# A nanobody against the strands and loops of YbeD

The binder covered a patch of strands and adjoining loops on YbeD, a proposed lipoate regulatory protein from Sandaracinus amylolyticus. This surface offered hydrophobic side chains, acidic groups and exposed backbone. All structures and binding effects described here were computed, and would need confirming by experiment.

Target sequence: MIRAGARYDHLMSNARPTLTYPLEWEYRVIGADEADLRSAIVTVMGSRAHSVAEPRRSREGRWISLHVVLIVHTEQERDDLHRELVAHPAVRLVM

Starting nanobody (VHH), numbered sequentially along the chain: QVQLQESGGGLVQPGGSLRLSCAASGTTFPIPFFGWYRQAPGKERELVASIDLNGNTTYAESVEGRFTISRDNVKNTLYLQMNSLKPEDTAMYYCRDFTSKSWGQGTQVTVSS

In the starting model, binder F33 lay against target loop residues A49, H50 and S51 and strand residues V69, L70 and I71. In CDR2, D52 hydrogen-bonded to the backbone of target H50. Binder Y37 and R96 engaged target E24, while binder K101 paired with target E26. Each candidate was built on the baseline, the best design up to that point, and compared with it.

## CDR2 and its neighbours

The short version for N56K/T58D/F98I: predicted to bind better. Binder K56 kept the asparagine's contacts with target S47 and A49, reached R48 and hydrogen-bonded to the G46 backbone, as a long side chain tipped with an amine can. D58 added a hydrogen bond to target H73. These gains may have outweighed the loss of position 98's contact with target I71 and of binder T99's bond to target S51. All three substitutions entered the baseline.

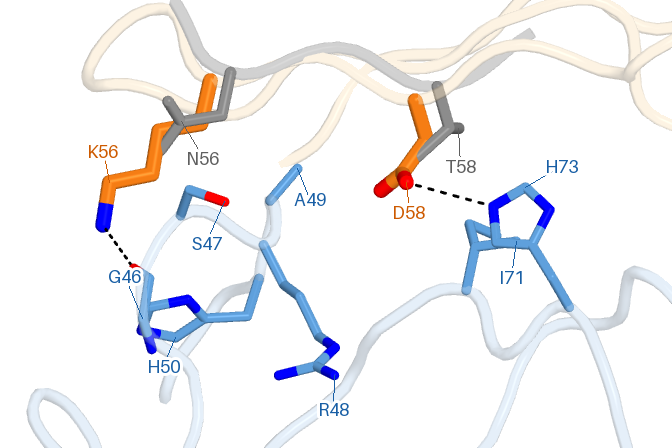
N56K and T58D beside target G46 to H50 and H73, with old side chains gray, new ones orange and target residues blue. Each close-up shows one of several predicted models, with close polar atoms joined by dashes; the description keeps to bonds found in a majority of the models.

With K56W/D58M/R96H introduced, binding was predicted to weaken greatly. The binder could not be placed reliably, so only the old contacts offered clues. Those at risk were the hydrogen bonds to target G46 and H73 and the salt bridge to E24, which a shorter, mostly neutral histidine would struggle to keep.

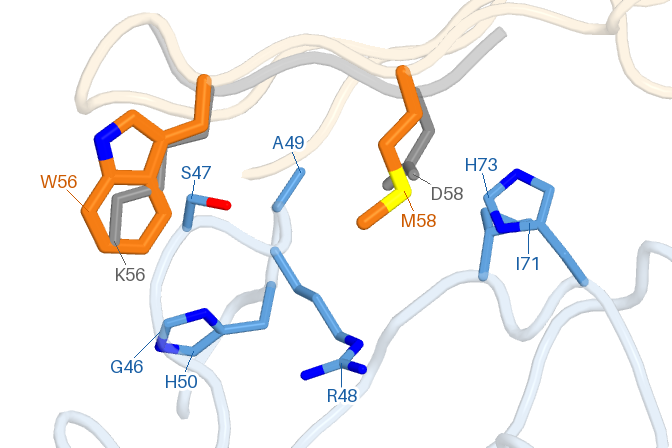
K56W and D58M near target G46 to H50, I71 and H73.

Calculations indicated that F33D/D52S strongly disfavored complex formation. No dependable arrangement emerged. Aspartate put a charge where the ring had covered target V69 and L70, and serine may have been too short to reach the target H50 backbone. Either could have been responsible.

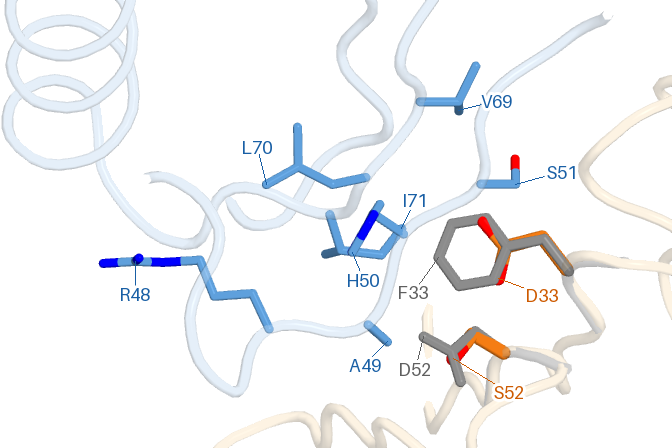
F33D and D52S overlaid on the baseline pose, by target A49 to S51 and V69 to I71.

The binder carrying D58Y/T99Y was predicted to fall far short of the baseline, and its position on the target was uncertain. Bulky rings replaced both the aspartate bonded to target H73 and a threonine that only grazed target S51, so crowding or a lost bond was plausible.

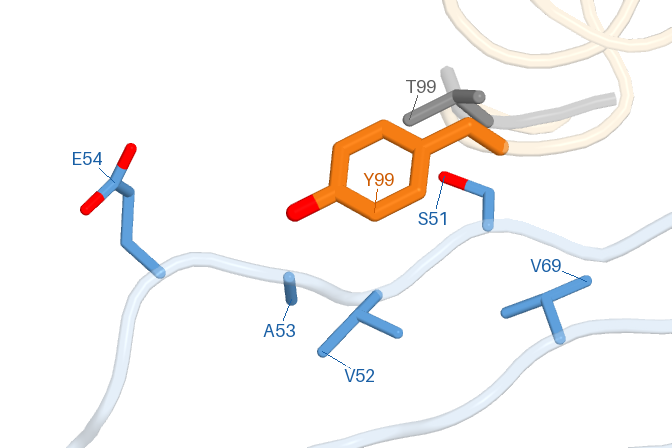
T99Y beside target S51 to E54 and V69.

## The strand face and its margins

For F33L/I98L, the predicted result was about the same binding. Binder L33 kept target A49, H50 and V69 but gave up S51 and L70. Meanwhile, L98 picked up target I71, and binder T99 regained its bond to S51. A smaller hydrophobic residue thus seemed tolerable at position 33, at least in this pairing, but the candidate was not adopted.

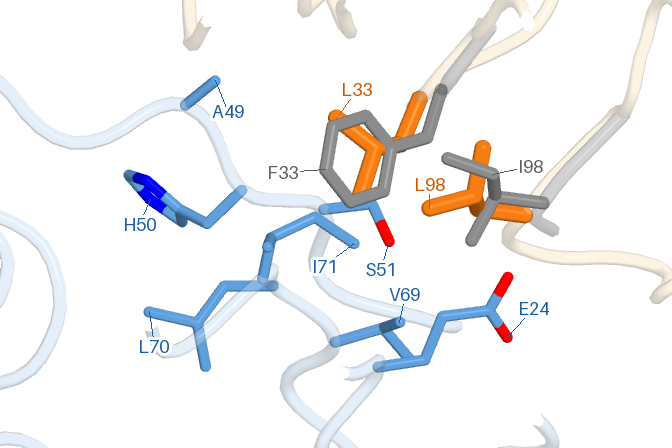
F33L and I98L among target E24, A49 to S51 and V69 to I71.

Introducing D52T/T57P/D58H was expected to weaken binding sharply. The model settled on no trustworthy pose. The candidate removed the aspartates bonded to target H50 and H73, and proline may also have distorted the CDR2 backbone.

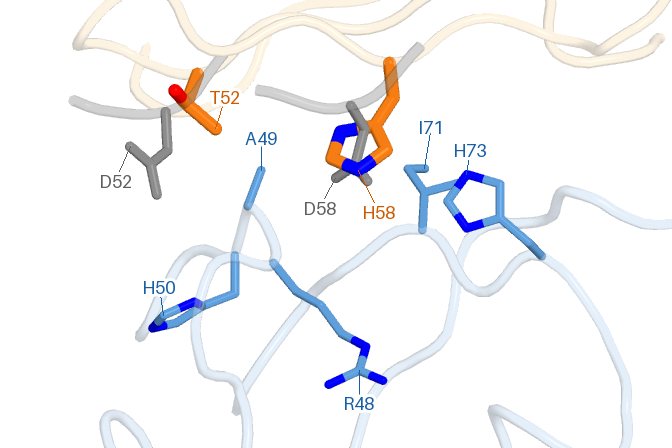
D52T and D58H near target A49, H50, I71 and H73.

By calculation, P32L/I98K/T99L made complex formation much less favorable. Lysine might have seemed a natural partner for target E24, which I98 had rested against, and the other two positions had only skimmed target S51. Without a reliable pose, the cause stayed unclear.

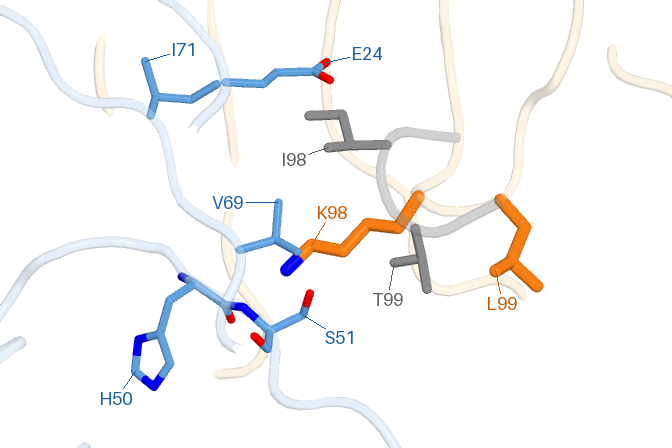
I98K and T99L superimposed on the baseline pose, with target E24, S51, V69 and I71.

The T57I/I98F candidate underperformed the baseline in predicted binding. The restored phenylalanine again reached target I71, and binder T99 bonded to target S51, while position 57 lost a marginal contact with target A49. The contacts did not explain the decline: regaining interactions did not guarantee a better design.

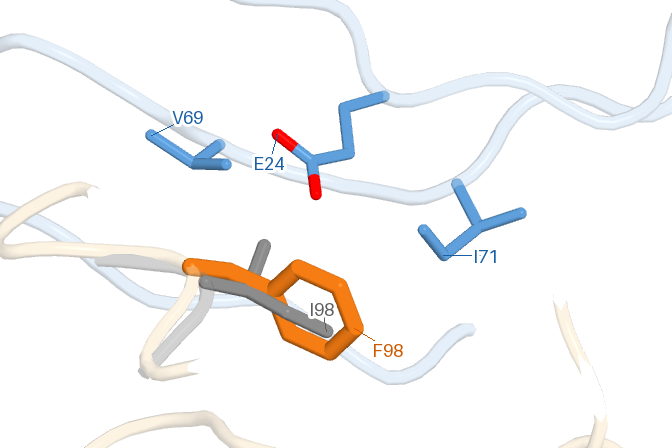
I98F by target E24, V69 and I71, with the old binder laid onto the new pose.

In brief, S50A/R96Y/I98V was expected to bind much worse. Binder A50 lost a light touch on target I71, and V98 still lay against target E24. Tyrosine replaced R96's salt bridge to E24 with a hydrogen bond, and binder Y37 lost its own bond there. Binder K101 gained a salt bridge to E24, apparently too little to make up for the disturbed arginine and tyrosine pair.

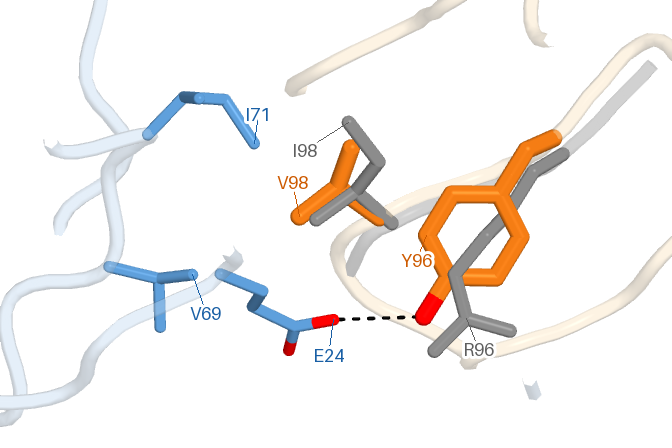
R96Y and I98V facing target E24, V69 and I71.

## In and around the hydrophobic patch

Once F29E/S50A was introduced, binding was predicted to improve, and both substitutions joined the baseline. Binder position 29 had no stable target contact before or after, and position 50 merely brushed target I71, so contacts left the gain unexplained. The result did suggest that S50A had not been the previous candidate's main problem.

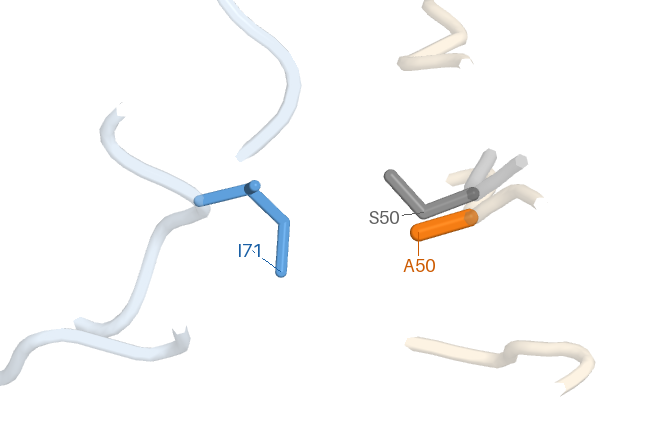
S50A next to target I71.

The calculations showed D52Y/D58Y strongly disfavoring the complex, with no credible placement of the binder. The compact aspartates had fitted against target A49, I71 and H73 while bonding to H50 and H73. Tyrosines probably could not reproduce that close geometry.

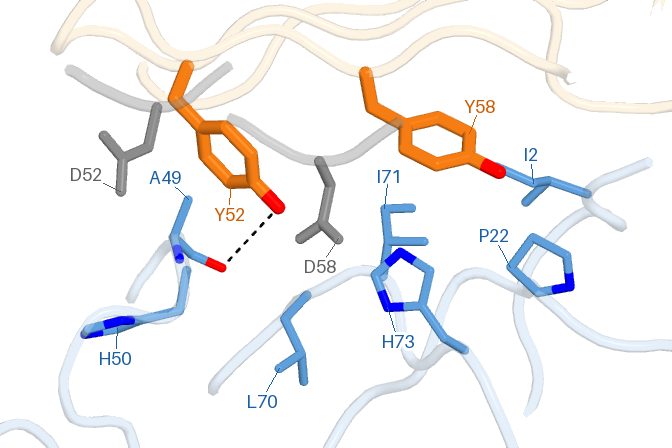
D52Y and D58Y among target P22, A49, H50, I71 and H73.

Carrying F33Q/I98T, the binder lagged far behind the baseline in modelled binding, and its pose was unresolved. Both substitutions made packing residues more polar. Alongside the aspartate and leucine candidates, this suggested that position 33 needed a hydrophobic side chain over target V69, although it was never changed alone.

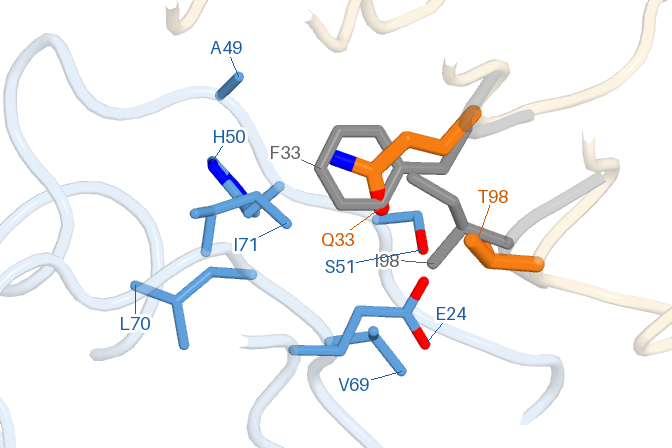
F33Q and I98T mapped onto the baseline pose, near target E24, A49 to S51 and V69 to I71.

## The rims of the site

The short version for P32N/T57W/D58I: predicted to bind much more weakly. Binder N32 gained a hydrogen bond to the target V52 backbone, T99 regained its bond to target S51, and W57 hardly met the target. I58 still lay against target I71 and H73 but could not hydrogen-bond. Binder L47 and K56 also lost contact with target P22 and R48, respectively. Disruption around CDR2 may have outweighed the new bonds.

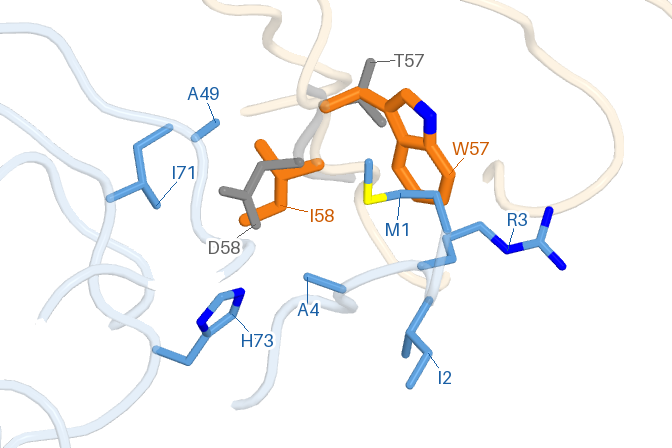
T57W and D58I near target M1 to A4, A49, I71 and H73.

With P32R/T99V in place, binding was expected to improve, and the pair was carried forward. Where proline had scarcely reached target S51, arginine hydrogen-bonded to the target V52 backbone and formed a salt bridge with E54. Its length and positive charge suited this acidic rim. V99 remained peripheral, making R32 the likelier contributor, though the two were not separated.

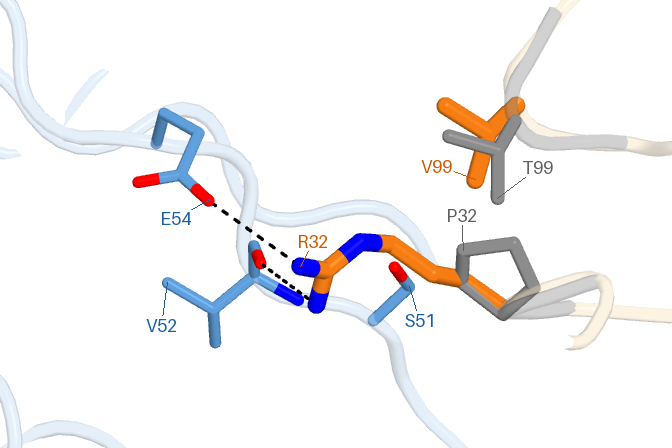
P32R and T99V beside target S51, V52 and E54.

Computation indicated that R32E/K56N heavily disfavored association. Glutamate lost both of arginine's interactions and may have been repelled by target E54. Asparagine kept target S47 and A49 but lost R48 and the G46 backbone bond. The result was consistent with a role for long, basic side chains at these positions.

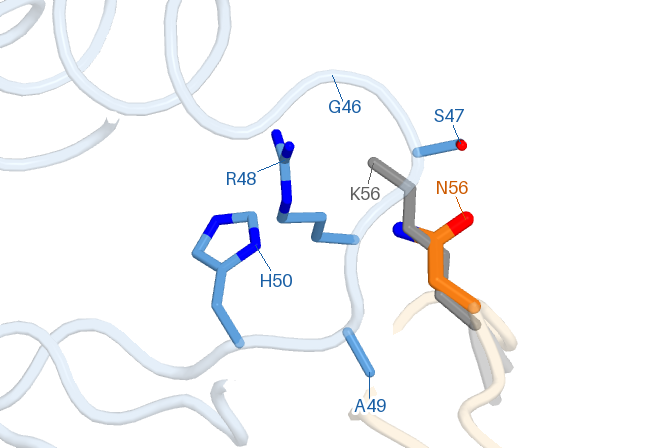
K56N along target G46 to H50.

The binder bearing R32L/I98H/K101N was predicted to bind far less well than the baseline. Leucine could not keep the bonds to target V52 and E54, and N101 lost the salt bridge to target E26. H98 stayed against target E24, but binder Y37's hydrogen bond and R96's packing there disappeared. The loss of interactions at all three glutamates was a plausible cause.

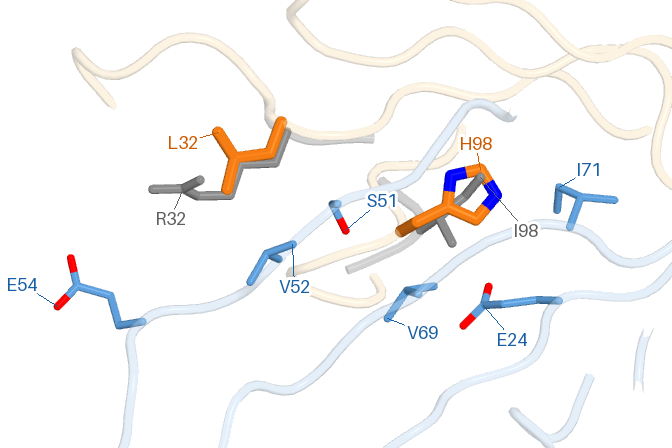
R32L and I98H with target E24, S51, V52 and E54.

## What the YbeD surface asked of a binder

The best design carried F29E/P32R/S50A/N56K/T58D/F98I/T99V. It was predicted to bind far better than the starting nanobody, with a confidently modelled interface.

Final sequence: QVQLQESGGGLVQPGGSLRLSCAASGTTEPIRFFGWYRQAPGKERELVAAIDLNGKTDYAESVEGRFTISRDNVKNTLYLQMNSLKPEDTAMYYCRDIVSKSWGQGTQVTVSS

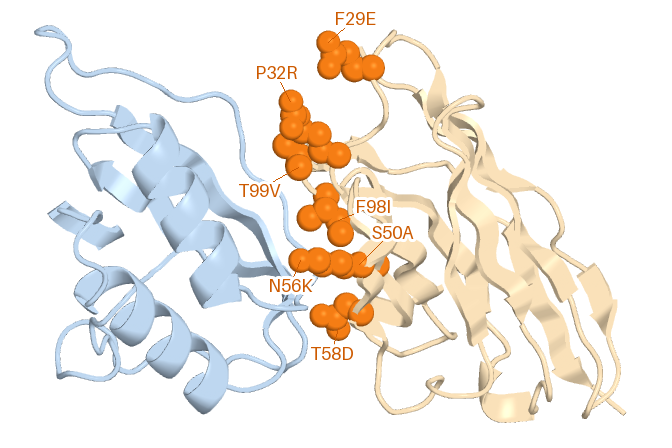
The whole final complex, with the target pale blue, the binder pale orange and side chains that differ from the start as orange spheres.

Because substitutions always came in groups, preferences at single positions remained inferences. The predictions favored a hydrophobic centre, with binder F33 over target V69 and L70, and binder L47 against target P22 and I71. They also favored an aliphatic residue at position 98, beside target E24. Leucines at 33 and 98 were tolerated together.

Around that centre, they favored short hydrogen-bond acceptors at binder D52 and D58, for the target H50 backbone and H73, and a long donor at K56 for the target G46 backbone. Basic binder residues R32, R96 and K101 matched target E54, E24 and E26, respectively, with binder Y37 also bonding to E24.

The predictions disfavored candidates that made position 33 polar, replaced either CDR2 aspartate, or removed the positive charges facing the target's glutamates.